The surface this binder covers is mostly helical, with a hydrophobic patch, an arginine beside a pair of aspartates, and a loop of valines and aspartates along one edge. It belongs to a helix-turn-helix domain-containing protein from Streptomyces, and the sequence here may be just one domain of it.

Target: MAIASLSPAGPVDDLVTIDEALAFLDQSGHGVSKTTLNRWIARHHIAVTRRGRKNRVSMSDLLIAQRDEMDRMTAG

The starting binder, an antibody Fv: VH: DVKLQESGGGLVQPGGSLKLSCAASGFTVNSYSMSWVRQTPEKRLEWVAYIRSGSRVTYYPDTVKGRFTISRDNAKNTLYLQMNSLKEDTAMYYCARSIDESRSYIFMAVWGAGTTVTVSS VL: DIQMTQSPSSLSASLGGKVTITCKASQDVFKLFAWYQHKPGKGPRLLIHYGSTLQPGIPSRFSGSGSGRDYSFSISNLEPEDIATYYCLQDVFSMTFGGGTKLEIK

In silico complex, binder last:
């Protein structure tokens, strides 16, 4: 899926490793397993960027996905 | 021309109820995420309700959870805030629309001028 | 909840000048961060979102920067229409606004 943007937001520079994302969610009281987080990345088509030797994803994309996943759990 | 207009504010006693309306023009309410935000007498801005675009999924802060209900009427293109068991809720209430139709962008870009709710004996 | 510490609470500046307002979040907000202008009798106006992205129609003399927990907002070449109260906002799990900064032009 191509993401079309009418607003040039500039480069997204909130990339985090999977472990960093897990740690943030856990310390914020919203902890999930790595398996669950990877499922969110796949289901929401979150871009994976390799920087250095580790894969990284946008933390803001993850947080938006987390809101959608809470919707699924509530609706379920 | 995109506009939001709140109405339904007024004076109410503690424990009472009010329902606020937000009439939208120039866009379809159901296509955007919508929020209610209030400004207290101390000039603090506080989010009080959120409804996701194209869905009935809602979120509330703990301060109003269980007392406030956000909803929309697509036929009237109107957003509502039902407020029950009113207490320390005196404020100017604003309705607001997200930047765009995307579910990924939730910052509020279009706001009404607000309606005042006063809770006093 | 993520707390927002906005500074200063008020300031006074001359026409044509520059002002800078800061907000510090109690934890990283990953650019889920915005700046609003609020004038009496009107609803808030979104100026900058996603940390530094200028909303369409907002003059380029408004700017935002920062990352992590620390964010700055500047207005250069101050004009009389800039008299307002300015609020920062984070929206990681729920919206939390800063306490506001009242700007006066002397």
């Amino acid at each position: 899926m191509a993401i079309a943007s009418l607003s040039p937001a500039g480069p997204v520079d909130d990339l985090v490793t999977i472990d960093e994302a897990l740690a943030f969610l856990d310390q914020s009281g919203h902890g999930v397993s790595k398996t669950t987080l990877n499922r969110w990345i796949a289901r929401h088509h979150i871009a994976v960027t390799r920087r250095g030797r580790k894969n990284r994803v946008s933390m803001s994309d993850l947080l938006i996905a987390q809101r959608d996943e809470m919707d699924r759990m509530t609706a379920g | 021309d995109v506009k939001l207009q709140e109405s339904g504010g007024g004076l109410v006693q503690p424990g009472g109820s009010l329902k606020l309306s937000c009439a939208a023009s120039g866009f379809t309410v159901n296509s955007y995420s919508m929020s209610w935000v209030r400004q207290t007498p101390e000039k603090r801005l506080e989010w009080v309700a959120y409804i996701r675009s194209g869905s009935r999924v809602t979120y509330y802060p703990d301060t109003v959870k269980g007392r406030f209900t956000i909803s929309r009427d697509n036929a009237k293109n109107t957003l509502y805030l039902q407020m029950n068991s009113l207490k320390e809720d005196t404020a100017m209430y604003y309705c607001a629309r997200s930047i765009d139709e995307s579910r990924s962008y939730i910052f509020m870009a279009v706001w009404g001028a607000g309606t005042t709710v006063t809770v006093s004996s | 909840d993520i707390q927002m510490t906005q500074s200063p609470s008020s300031l006074s500046a001359s026409l044509g000048g520059k002002v800078t307002i800061t907000c510090k979040a109690s934890q990283d907000v990953f650019k889920l961060f915005a700046w609003y202008q609020h004038k009496p009798g009107k609803g808030p106006r979104l100026l900058i979102h996603y940390g530094s992205t200028l909303q369409p129609g907002i003059p380029s003399r408004f700017s935002g920067s920062g990352s992590g927990r620390d964010y700055s907002f500047s207005i250069s070449n101050l004009e009389p229409e800039d008299i307002a109260t300015y609020y920062c906002l984070q929206d990681v799990f729920s919206m939390t606004f800063g306490g506001g900064t009242k700007l006066e032009i002397k």

All structures and outcomes here are computed predictions, plausible but untested by experiment. Binder residues carry H: or L: for the heavy or light chain, target residues have no prefix, and numbering is sequential along each chain.

At the start, L:F30 and L:F93 lie against the hydrophobic patch around F24. L:D91 forms a salt bridge with R67, and H:R52 pairs with D68 and D71. Each variant is made from, and compared with, the best design so far.

For the L:F30V/L:Y50F variant, predicted binding weakens. L:F30, in CDR-L1, had covered D14, V16, F24 and M59, while L:Y50, in CDR-L2, touched V12. One substitution shortens a hydrophobic side chain and the other removes a hydroxyl, but the variant cannot be placed reliably, so its contacts are unknown.

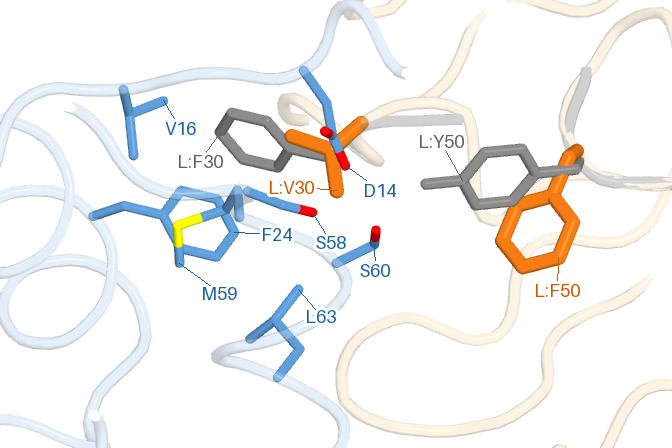
L:F30V/L:Y50F laid onto the earlier pose near V16, F24 and M59, with old side chains gray, new ones orange and target residues blue. Each close-up shows one of several predicted models, with close polar atoms joined by dashes; the discussion ignores those that don't recur across predictions.

L:T53D/L:F93Y seems to hurt modelled binding, and its pose is also uncertain. L:T53 only grazed A9, but L:F93, in CDR-L3, nestled among F24, L25, S28, H30, L63 and Q66. An added hydroxyl may fit poorly there.

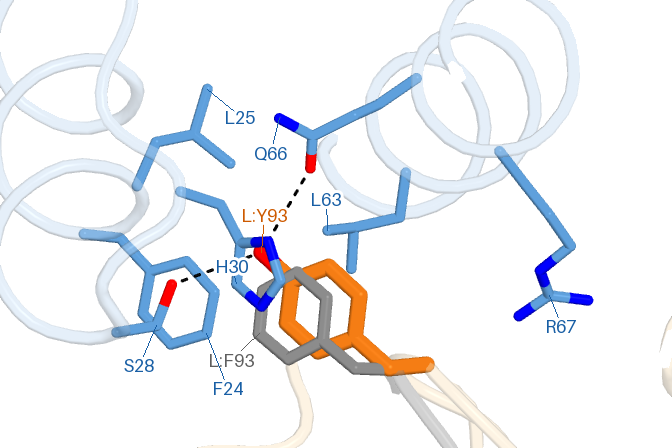
L:F93Y among F24, L25, H30 and L63.

Swapped into the starting design, H:Y105L/H:I106R greatly boosts predicted binding, and both CDR-H3 substitutions are carried forward. H:L105 brushes I64, where tyrosine had no steady contact, and H:R106 lies against R67, which isoleucine hardly reached. Two arginines can stack despite their like charges, which may apply here. The pose also shifts: H:S104 gains hydrogen bonds with R67 and D68, and L:F30 reaches L63, while L:Q27 loses its bond to S28.

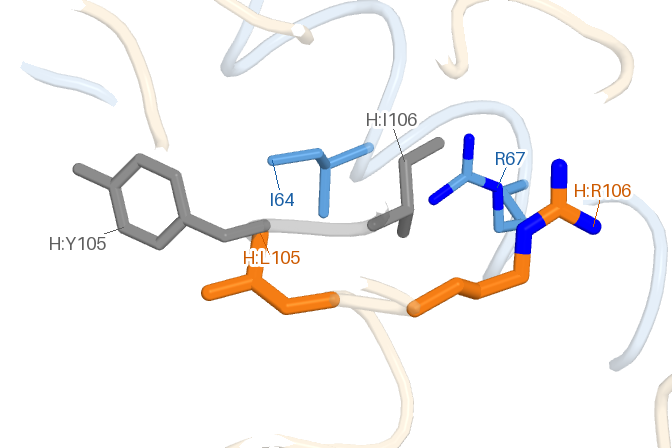
H:Y105L/H:I106R beside I64 and R67.

Introducing H:R106Y/L:S52V is expected to lower binding sharply. Tyrosine scarcely meets R67, and valine gives up a faint contact with P11. As the binder shifts, L:F30 leaves L63 and L:K31 leaves D14 and S60, so the cost may spread beyond the substituted sites.

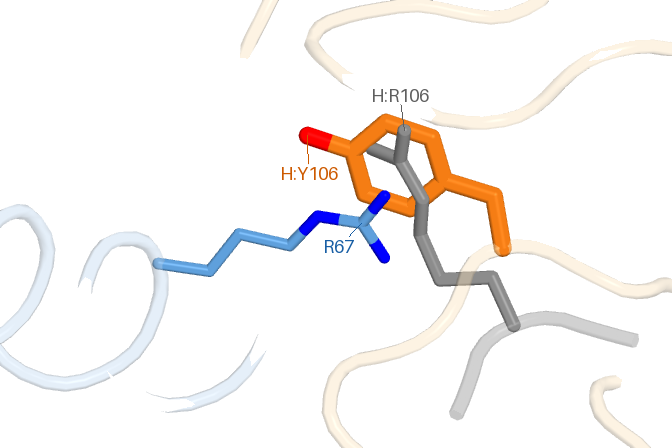
H:R106Y beside R67.

If the binder undergoes L:D28E/L:D91S, its complex is predicted to form far less readily. L:D28 only skimmed F24, whereas L:D91 held R67 by a salt bridge and a backbone hydrogen bond. Losing that charge is the likelier cause, though there is no dependable new pose to inspect.

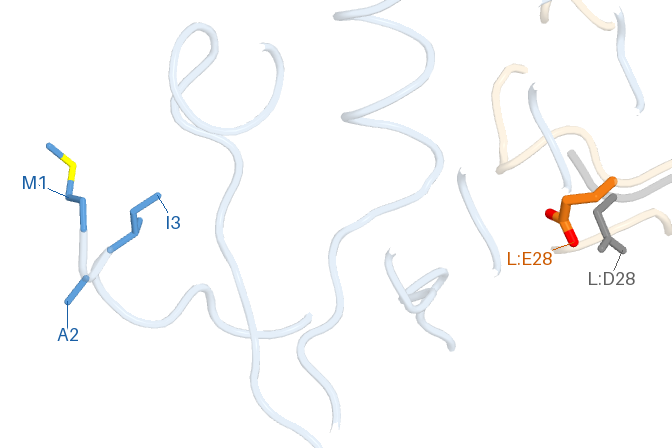
L:D28E with target residues M1, A2 and I3.

For H:S104R/L:G51L, the computed strength of binding grows greatly, making this the best design so far. H:R104 stays against I64 and trades serine's hydrogen bonds with R67 and D68 for a salt bridge to D61. In CDR-L2, leucine supplies a hydrophobic partner for V12, which glycine hardly touched. L:Q27 regains S28, while L:Y50 loses a hydrogen bond to D61. Either substitution, or both, could account for the gain.

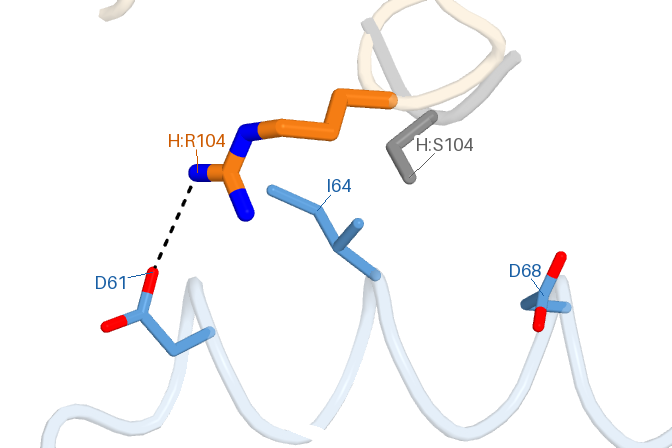
H:S104R with D61, I64 and D68.

H:R106I/L:L51G, which restores two starting residues, seems to hurt modelled binding badly. Close contact with both R67 and V12 disappears, the pose moves, and H:R104 loses D61. This suggests that at least one of the replaced side chains helps seat the binder.

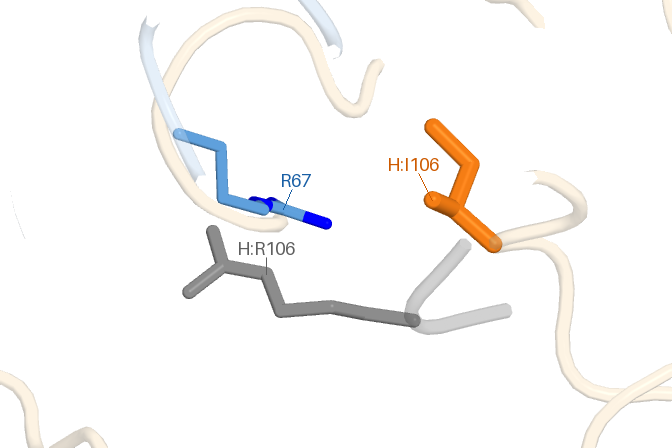
H:R106I beside R67.

Swapped into the best design so far, H:Y59I/L:D91G severely impairs predicted binding. In CDR-H2, isoleucine cannot make tyrosine's hydrogen bond to D71, and in CDR-L3, glycine lets go of R67. New contacts elsewhere, including a salt bridge from H:R106 to D71, apparently fail to compensate.

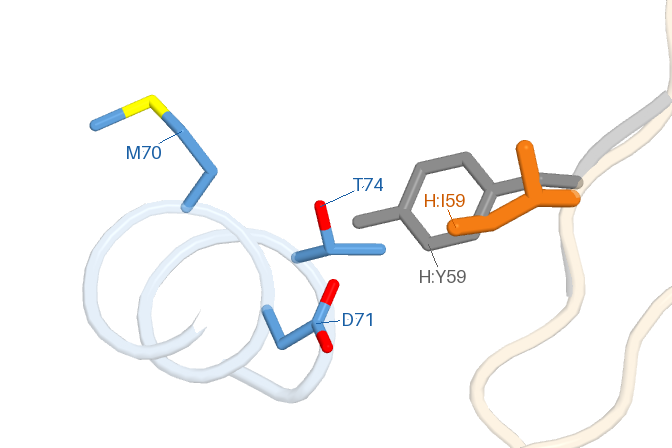
H:Y59I near M70, D71 and T74.

Introducing H:R52F/H:L105I is expected to lower binding steeply. Phenylalanine still rests on D71 but lacks the charge for salt bridges with D68 and D71, and isoleucine loosens the contact with I64. H:R103 picks up D68, yet the lost charge pairing remains a plausible cause.

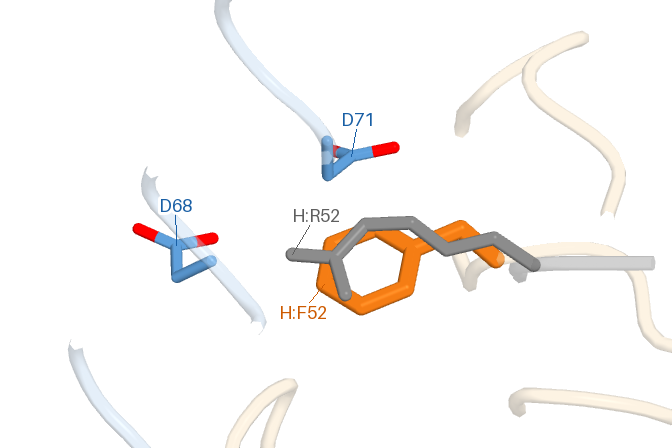
H:R52F facing D68 and D71.

With H:N30S/L:K31N, the complex is predicted to form less readily. The CDR-H1 position has no lasting target contact in either form. In CDR-L1, asparagine keeps the backbone bond to S60, adds hydrogen bonds to D14 and the V12 backbone, and touches G10 and P11. These richer contacts do not explain the decline.

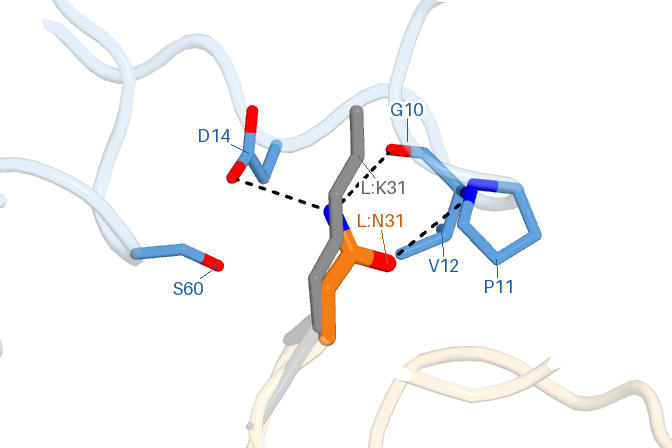
L:K31N with G10, P11, V12, D14 and S60.

For the H:Y59W/L:L32R variant, computed binding strength shrinks dramatically. Tryptophan leaves D71 for R67 in a shifted pose. L:L32 had rested on L63 and I64; arginine keeps L63 and bonds to S60, but loses I64 and brings positive charge near R67. That hydrophobic spot probably suits leucine better.

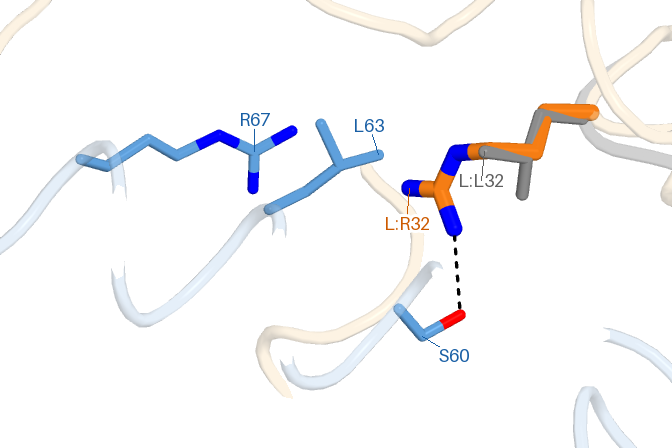
L:L32R near S60, L63 and R67, with the old binder laid onto the new pose.

L:L51I/L:D91E seems to hurt predicted binding. Isoleucine only grazes V12, while glutamate preserves both interactions with R67. Elsewhere, H:R104 loses D61 and L:Y50 slips off S60, hinting that even conservative changes in length or branching can disturb the fit.

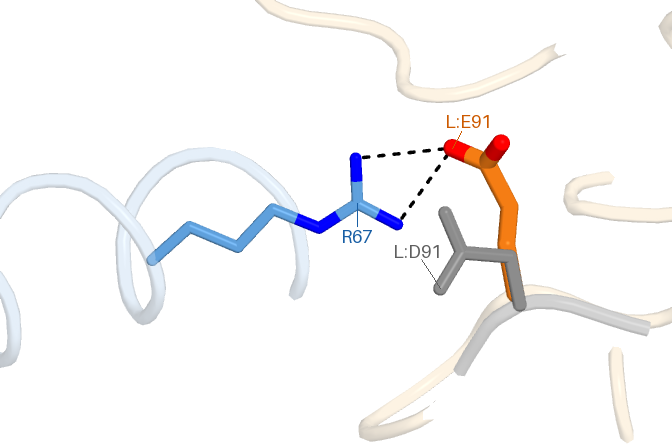
L:D91E beside R67.

Placed in the best design so far, L:L51I/L:F93L strongly impairs modelled binding. This time isoleucine holds on to V12, but L:L93 retains only H30 from the ring's whole pocket. That makes the missing ring the main suspect, although H:Y59 also loses D71.

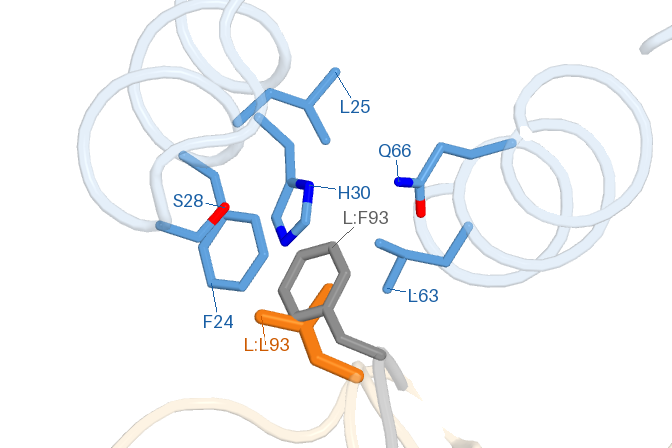
L:F93L among F24, L25, H30 and L63.

Introducing H:E101T/H:R104P is expected to leave binding about the same, and the pair is not adopted. Neither H:E101 nor its replacement steadily touches the target. Proline keeps I64, contacts D68 and gains a backbone hydrogen bond with R67. Neighboring H:R103 takes over the salt bridge to D61, which may be why the arginine can be spared.

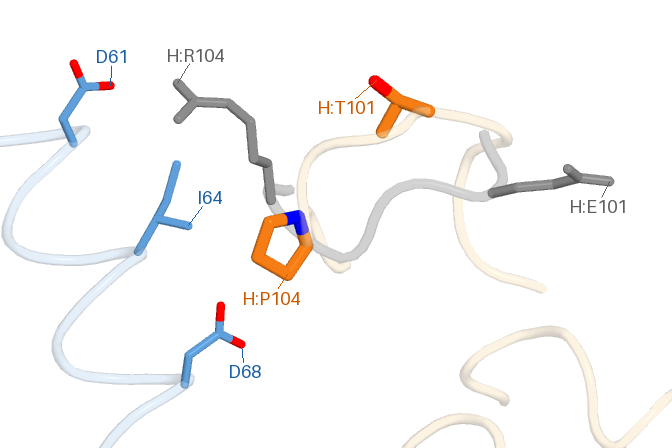
H:E101T/H:R104P with D61, I64 and D68.

If the binder undergoes H:R52W/L:D28G, the modelled complex forms less readily. Tryptophan lies against R67 and D71 and hydrogen-bonds to D71, but this seems an incomplete substitute for arginine's salt bridges. H:V57 also comes off D71. L:G28, like the aspartate before it, merely skims F24.

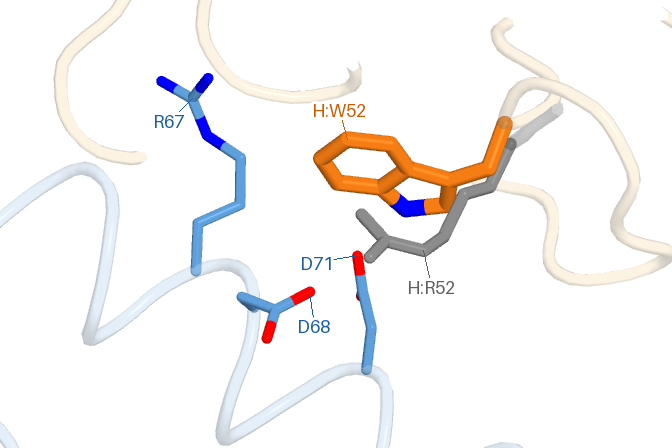
H:R52W with R67, D68 and D71.

For H:R106Y/L:F93G, predicted binding strength falls sharply. Tyrosine stays against R67 here, but glycine has no side chain to fill the pocket around F24, probably the larger loss. The pose shifts, breaking the links from H:R104 to D61 and from L:Q27 to S28.

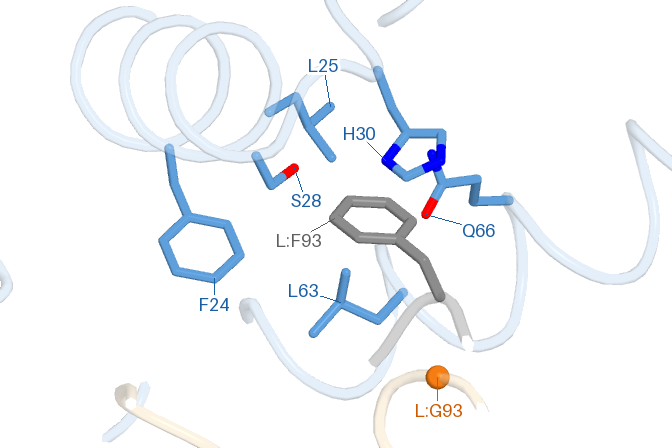
L:F93G among F24, L25, H30 and L63.

L:K31M/L:Y50M appears to hurt computed binding. L:M31 keeps lysine's contacts with D14 and S60, while L:M50 hardly reaches S60, where tyrosine had rested. The looser fit, or the loss of positive charge beside acidic D14, could be responsible.

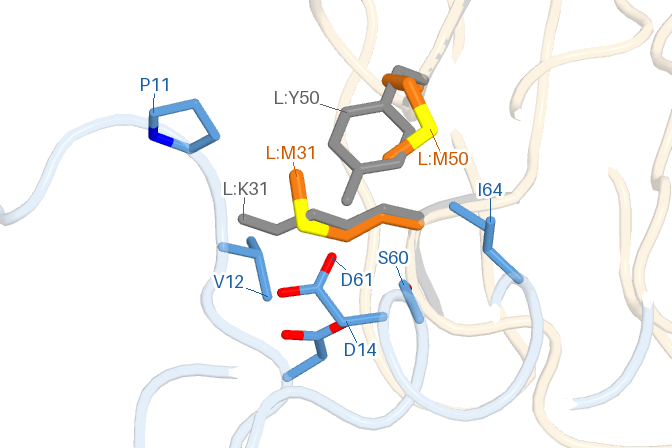
L:K31M/L:Y50M near V12, D14, S60 and D61.

The best design overall carries H:S104R/H:Y105L/H:I106R/L:G51L. It has a confidently modelled interface and is predicted to bind far better than the start.

Final design: VH: DVKLQESGGGLVQPGGSLKLSCAASGFTVNSYSMSWVRQTPEKRLEWVAYIRSGSRVTYYPDTVKGRFTISRDNAKNTLYLQMNSLKEDTAMYYCARSIDESRRLRFMAVWGAGTTVTVSS VL: DIQMTQSPSSLSASLGGKVTITCKASQDVFKLFAWYQHKPGKGPRLLIHYLSTLQPGIPSRFSGSGSGRDYSFSISNLEPEDIATYYCLQDVFSMTFGGGTKLEIK

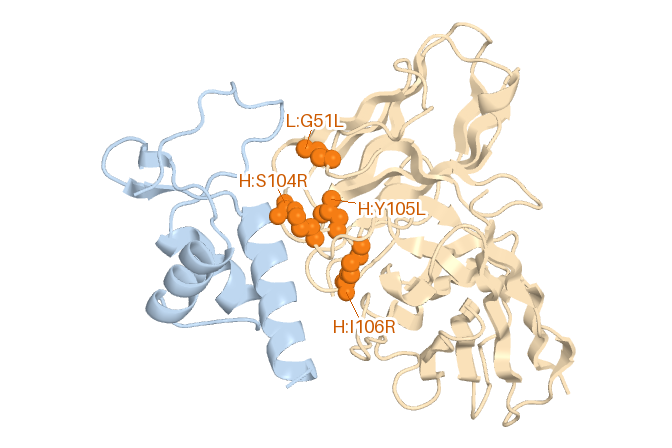
The whole final complex, with the target pale blue, the binder pale orange and the side chains that differ from the start as orange spheres.

Because the substitutions come in pairs, preferences at single positions are inferences. On the hydrophobic side of this target, the predictions favor phenylalanines at L:30 and L:93 around F24 and L63, leucine at L:32 against L63 and I64, and leucine at L:51 against V12. Along the charged helix, they favor aspartate at L:91 for R67, arginine at H:52 for D68 and D71, and tyrosine at H:59 to hydrogen-bond with D71. In CDR-H3, they favor arginine at H:106 lying against R67, leucine at H:105 on I64, and an arginine that reaches D61, whether from H:104 or H:103.

The predictions argue against shrinking the phenylalanines, neutralizing L:D91, H:R52 or L:K31, or putting positive charge at L:32. They also caution against judging by contacts alone, since a variant with added hydrogen bonds can fare worse, and one with like charges side by side can fare much better.